Minibinder variants against a DUF1917 domain-containing protein

A lone tryptophan, set in a strand among helices and loops, marks this site on the target, a DUF1917 domain-containing protein from Methanomicrobiales. The binder is a three-helix miniprotein of 67 residues. Every structure and outcome here is computed, and none rests on a binding measurement.

Target sequence: METTESLAGIAFGIFTIFFGKRLEAKNTPLFDLIHRPDDLRTACEEALASFQEEYPPLAEAIRNDPGDADAIAALYHDGEGILPSKTVRMHWIIQDAPGSHPEAVNAEAAGKWLIFLEKDAADPIWEKIRDATWAGDLGISAKVSTAKPNPQSRDDRLVIYVYTSNWEETDEVMRVREKLRDFGIIDRIGYKRNIETFAGEYSSVGKRVTYYNA

Starting binder: SREVLKQLIEVYKKAAKKNKDPKVKKKLEEMIKNVEEKLSKSPVNEDIDQDLDDIFQFIFATFYDGQ

Modelled complex:
Amino acid sequence: METTESLAGIAFGIFTIFFGKRLEAKNTPLFDLIHRPDDLRTACEEALASFQEEYPPLAEAIRNDPGDADAIAALYHDGEGILPSKTVRMHWIIQDAPGSHPEAVNAEAAGKWLIFLEKDAADPIWEKIRDATWAGDLGISAKVSTAKPNPQSRDDRLVIYVYTSNWEETDEVMRVREKLRDFGIIDRIGYKRNIETFAGEYSSVGKRVTYYNA
Amino acid sequence: SREVLKQLIEVYKKAAKKNKDPKVKKKLEEMIKNVEEKLSKSPVNEDIDQDLDDIFQFIFATFYDGQ
């Protein structure tokens, strides 16, 4: 029975996104803030209080697991939600580009490059992609799978998705591909459109149905 | 608990309503509806946990900041 643990993980994941977005609006992303422990703890207290006002049952789930702001801050300091290899409470770590919103979310137009990595190689590659995304130098968003066990997964590797806003804009899609080569991703990878990622479509056709390959 | 799950679904529905792109809004509503249908058939289902995660990531990775 994993339903209760999954819901607490989702609640913590929602909180992490809520918190991260508030920090990013202040140009103090979580991955920088973890290096200032007193500031991190204070920011966690403020964010949890605001989260409690808006989402009381979710906040209660978080206070039951992992705990209050001190416990939450300790998790981030140890790499939870920061490093894929250290993240076990949520399935994905997400990084958005600055200002990337309604147009970036047209699911029929959006797509992503898929990067499969061995677990021990993922952290440094993710850090490069995360930083480039935050700088506005890559795609509109990126996310990476984590060390959290996933019974639906048939692959022990981690995956990074690097999103672009419009698969028809080939020059932009390929610009992002070339930046990924600069990070050491030189082997051929695939690109899928977002509408091809929703439930059921992958399993019936296989994971190698891609729109671009480069 | 059921109260956490209920609030999670309400959070997802709110986020879908606030989305400015009608096509994305419809897709989100469809994803949420699929989750609710699975819940009516099997209240405890590991497939639904992944669906909830997928909706969460879609909503908060792409629509979160202005709402």

In the starting model, binder helix 1 lies against target L7, I10, Y55, P57 and L58, while helix 2 reaches target E108 and F198. Helix 3 runs along the target helix bearing S6, G13, I14 and I17, and also meets target H91, W92, V105 and F198. Each round mutates the incumbent, the best design so far, and is judged against it.

Round 1 tries F56I in helix 3, and the result is a large predicted loss. The phenylalanine rests against target G13, I14 and I17, whereas the isoleucine variant cannot be placed reliably on the target. Glycine leaves a hollow on a helix surface, and a broad ring probably covers it better than a shorter, branched side chain. The start remains the incumbent.

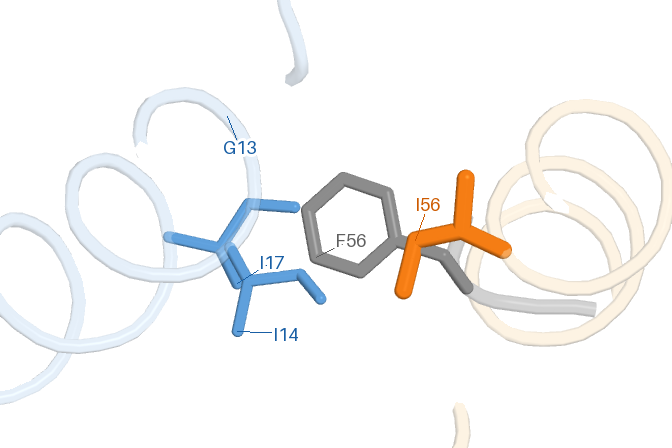
F56I beside target G13, I14 and I17, with the old side chain gray, the new one orange and target residues blue. The close-ups each come from a single predicted structure, whose polar contacts are dashed; a bond that most other predictions lack is treated as absent in the text.

Round 2, D51L, also gives a large predicted loss. Binder D51, in helix 3, has no consistent partner on the target, yet with leucine there the binding mode becomes uncertain. The contacts do not explain this result, and D51 stays.

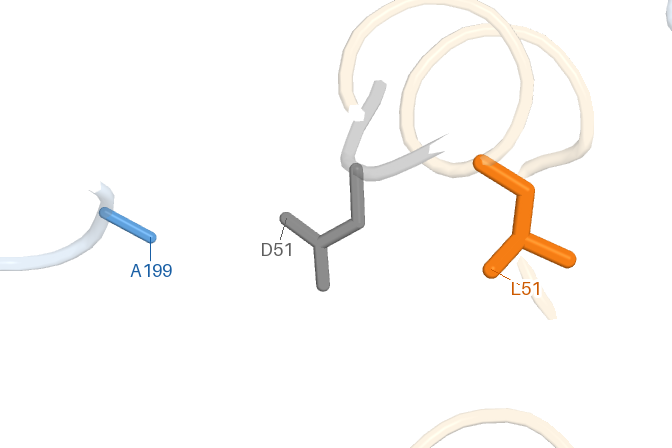
D51L near target A199, with the variant laid onto the earlier design's pose.

In round 3, D49A brings a large predicted gain. The aspartate in helix 3 sits against target S6. Alanine only grazes target T3 and S6, and binder V44 now meets T3. A small neutral side chain may spare the cost of stripping water from a carboxylate in a tight spot, and alanine also favors a helix. The D49A variant becomes the incumbent.

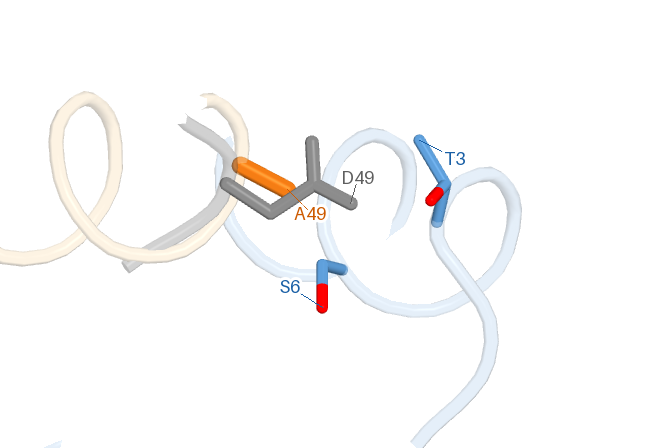
D49A with target T3 and S6, the old binder laid onto the new pose.

Q7D, in round 4, is a predicted loss. Both side chains reach from helix 1 to target Y55, P57 and L58, but only glutamine hydrogen-bonds to the backbone of L58. Aspartate is shorter and has no side-chain donor, so it plausibly gives up that bond while bringing a charge to a largely nonpolar patch. The binder keeps Q7.

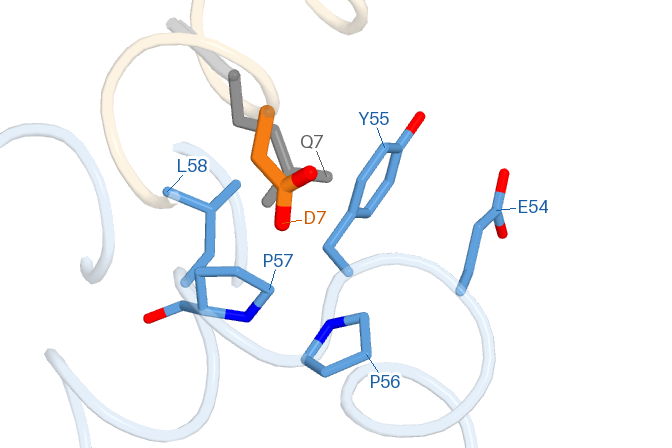
Q7D beside target E54, Y55, P56, P57 and L58.

Round 5 makes V24M in helix 2, with essentially no predicted change. Methionine leans on target F198 as valine does, and elsewhere binder D65 picks up a contact with target Y161. Either nonpolar side chain seems adequate beside the F198 ring. The mutation is not carried forward.

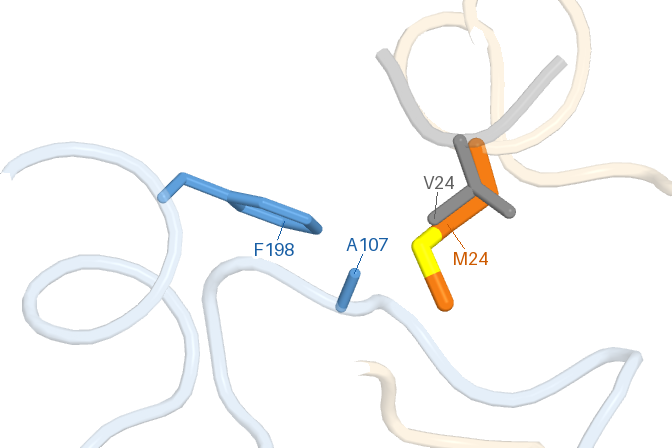
V24M with target A107 and F198.

A61L in round 6 comes out about level with the incumbent. The alanine in helix 3 only brushes target K143 and Y163, while leucine reaches target W92. There appears to be room for a larger side chain, but touching the tryptophan from here earns no predicted gain, and A61 stays.

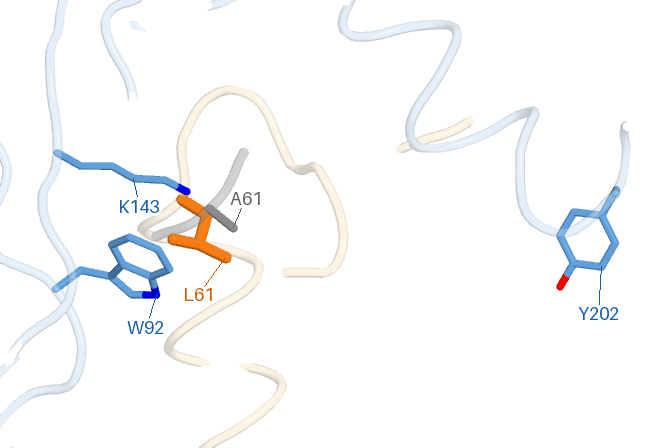
A61L among target W92, K143 and Y202.

Round 7 tests S1I+F56I and returns a large predicted loss. In the incumbent, binder S1 at the chain's tip makes glancing contact with target L7, and binder F56 covers target I10, G13, I14 and I17. The double mutant has no dependable bound arrangement and is set aside. Round 1 makes F56I the likely cause, although the effect of S1I alone is unknown.

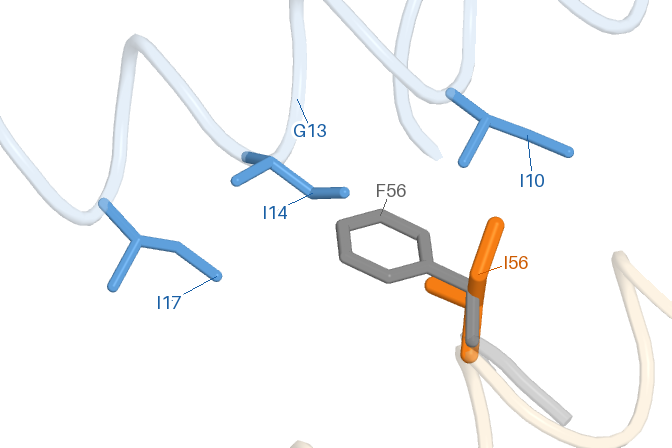
F56I against target I10, G13, I14 and I17, with the variant laid onto the earlier design's pose.

For round 8 the mutations are D53Y+A61E, both in helix 3, and the predicted loss is large. Binder D53 has a hydrogen bond to target H91 and a salt bridge with target K148. Tyrosine trades these for simple contact with both residues and with target I10. Glutamate at binder position 61 touches and hydrogen-bonds to target W92, but the binder shifts, and its F63 leaves target Y163. Losing the aspartate's polar partners is a plausible cause, though the new glutamate could share the blame. Neither is kept.

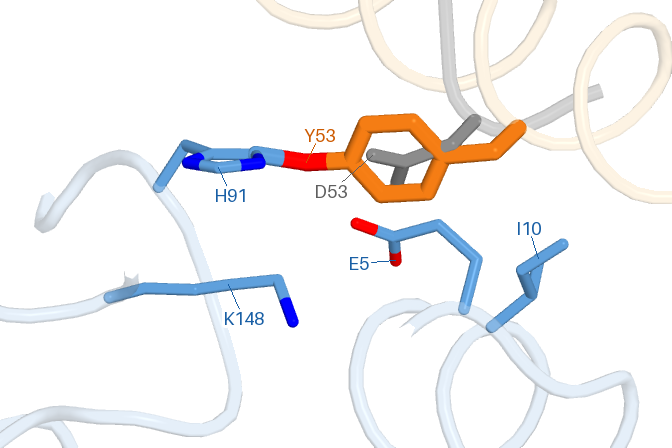
D53Y with target E5, I10, H91 and K148.

Round 9, E46D, leaves the prediction about where it was. The glutamate in helix 3 lies close to the like charge of target E2. The shorter aspartate residue instead hydrogen-bonds with target T3, through both backbone and side chain. Such bonds near a chain end may do little more than replace bonds to water. The incumbent retains E46.

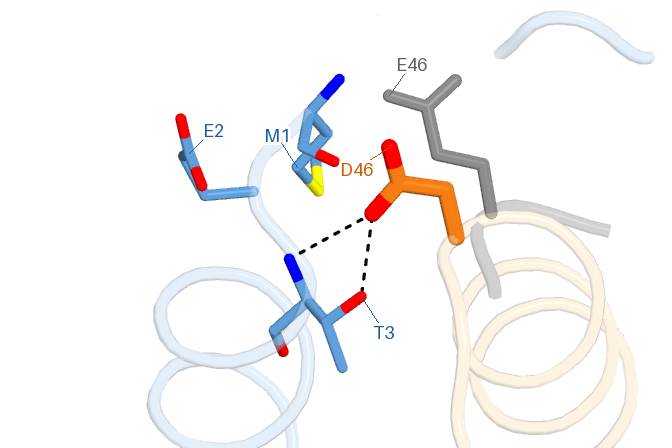
E46D beside target M1, E2 and T3.

With D54N, round 10 is roughly neutral as well. The aspartate in helix 3 hydrogen-bonds to target Q152, which asparagine scarcely reaches, and binder K27 gains a contact with target Y202. Either the bond is worth little or the new contact offsets it. D54 remains in the binder.

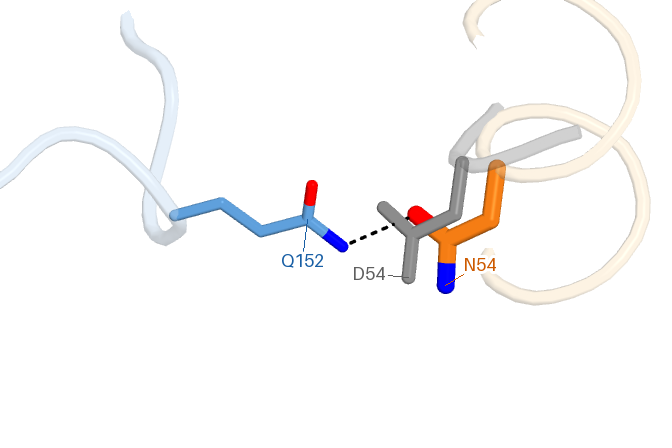
D54N next to target Q152.

Round 11 combines F56I+I59V in helix 3, for a predicted loss. Binder I56 holds on to target I10 but gives up G13, I14 and I17, and neither residue at binder position 59 has a lasting target contact. Binder D53 settles against target H91, and binder E46 is no longer close to target E2, but these changes do not make up the deficit. The reduced coverage again suggests that the ring matters. Why this loss is milder than in rounds 1 and 7 is unclear, and the incumbent stands.

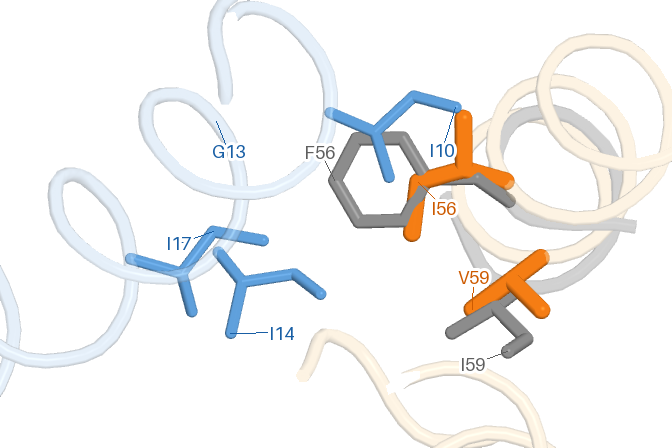
F56I+I59V with target I10, G13, I14 and I17.

I59L, in round 12, yields neither a clear predicted gain nor a loss. Leucine, like isoleucine, finds no regular partner on the target, which may be why the swap is tolerated. Elsewhere, binder K20 meets target E103, binder F63 moves from target Y163 to P102, and binder E46 parts from target E2. The binder keeps I59.

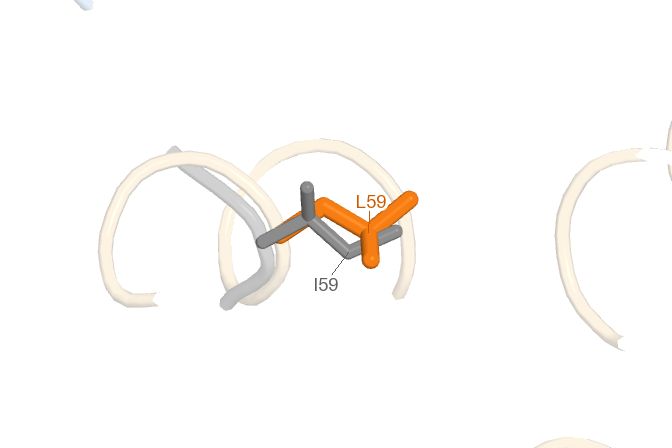
I59L, with no target residue close enough to be drawn.

Round 13 introduces D21R+F60Q, a predicted gain. In the loop after binder helix 1, D21 only skims target A107, whereas arginine hydrogen-bonds to the backbone of target N194. In helix 3, F60 lies against target I17, W92 and I94. Glutamine keeps the W92 contact and a main-chain bond to target K143, and adds a hydrogen bond to the W92 backbone, suggesting that an amide suits this strand. Nearby, binder F63 moves from target Y163 to P102, and binder Y64 engages target S141 and N194. Binder V44 and E46 draw away from target T3 and E2. The credit cannot be divided, and both mutations join D49A in the incumbent.

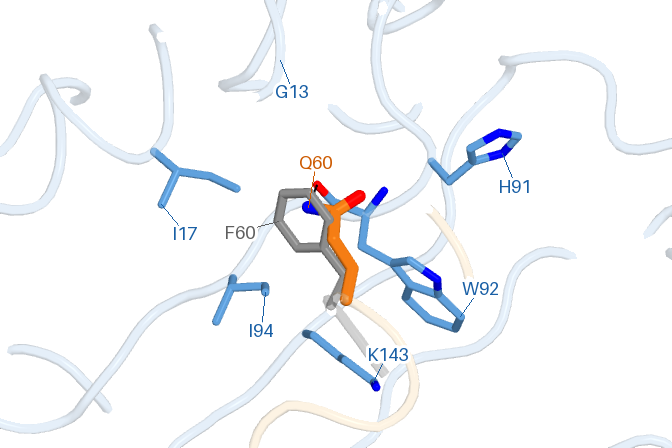
F60Q among target G13, I17, H91, W92, I94 and K143.

In round 14, R21N+V44Y makes little predicted difference. Neither new loop residue holds a target contact, so the arginine's bond to target N194 goes, as does the valine's light touch on target T3 and L7. Binder L5 and F56 gain contacts with target L7 and M90 respectively, while binder K23 loses target F198. The arginine's bond therefore looks dispensable, though removing the original aspartate could still have mattered. R21 and V44 stay in the binder.

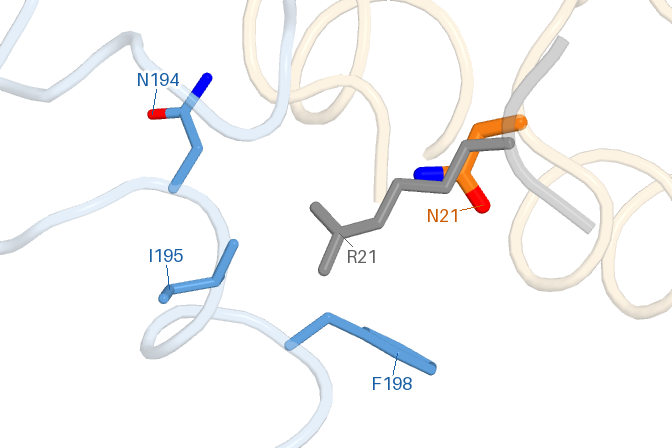
R21N near target N194, I195 and F198.

F63K follows in round 15 and produces a predicted gain. In the binder's tail, the phenylalanine contacts only target P102. Lysine keeps that contact, adds target I94 and forms a salt bridge with target D96. Its carbon chain and charged tip seem well matched to a nonpolar patch bordered by an acid. The backbone hydrogen bond to target N194 passes from binder Y64 to G66, and binder Q67 meets target I195. F63K enters the incumbent.

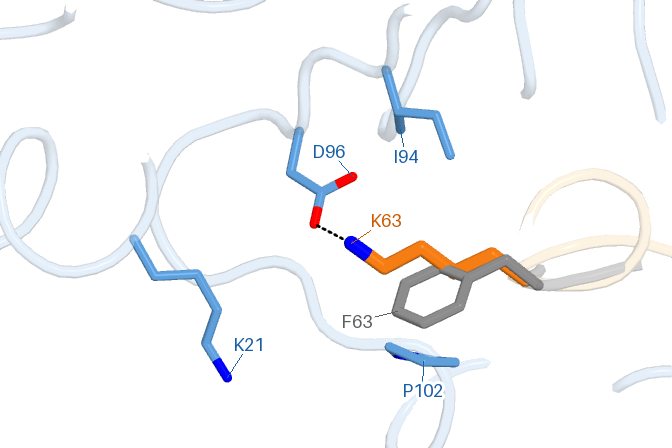
F63K with target K21, I94, D96 and P102.

Round 16 tries Q60D, and a predicted loss results. Aspartate contacts target W92 and I94 as glutamine does, and its backbone bonds to target K143. Binder V24 and D53 gain contacts with target F198 and H91, but the tail rearranges: binder Y64 loses its bond to the target H101 backbone and takes over target N194 from binder G66, while binder D65 leaves target T197. A short, charged side chain is probably costly against the nonpolar W92 and I94, and the tail's movement may contribute. Q60 is retained.

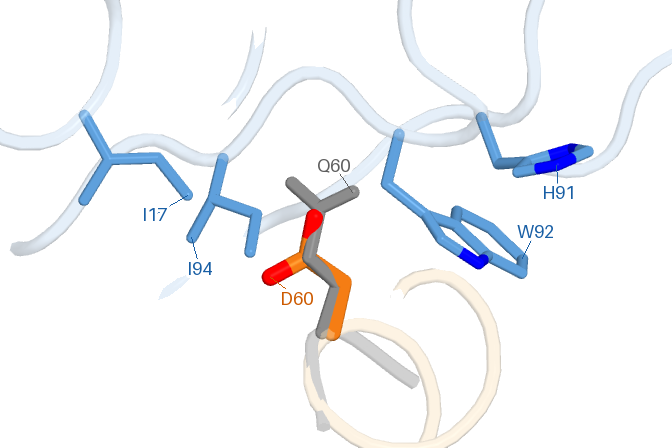
Q60D beside target I17, H91, W92 and I94.

The best design overall is the round 15 variant, D21R+D49A+F60Q+F63K, a large predicted gain over the start with a confidently modelled interface.

Final binder: SREVLKQLIEVYKKAAKKNKRPKVKKKLEEMIKNVEEKLSKSPVNEDIAQDLDDIFQFIQATKYDGQ

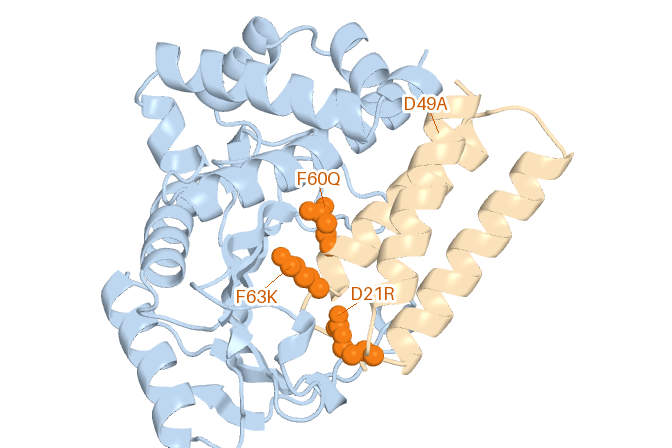
The whole final complex, target pale blue and binder pale orange, with side chains that differ from the start as orange spheres.

Against this target, the predictions favor a nonpolar center flanked by matched polar groups. Binder F56 supplies a broad ring over target I10, G13, I14 and I17. From helix 1, binder V4, L8 and V11 cover the patch formed by target L7, I10, Y55, P57 and L58, alongside the neutral amide of binder Q7. Along helix 3, the models favor a small neutral residue at position 49 and, on evidence that involves paired mutations, aspartate at 53 facing target H91 and glutamine at 60 facing target W92 and I94.

In the binder's tail, the predicted preference is for lysine at 63, pairing with target D96. Binder Y64 nestles among target H101, P102, V105, I140, S141 and Y163 and hydrogen-bonds to D96, while binder D65 forms a salt bridge with target K112, although no round tests either position.

The predictions argue against isoleucine at binder position 56, aspartate at 7, 49 or 60, leucine at 51, and the D53Y+A61E pair. Conservative swaps at 24, 46, 54 and 59, or leucine at 61, change little, so an added contact alone is no assurance of tighter predicted binding.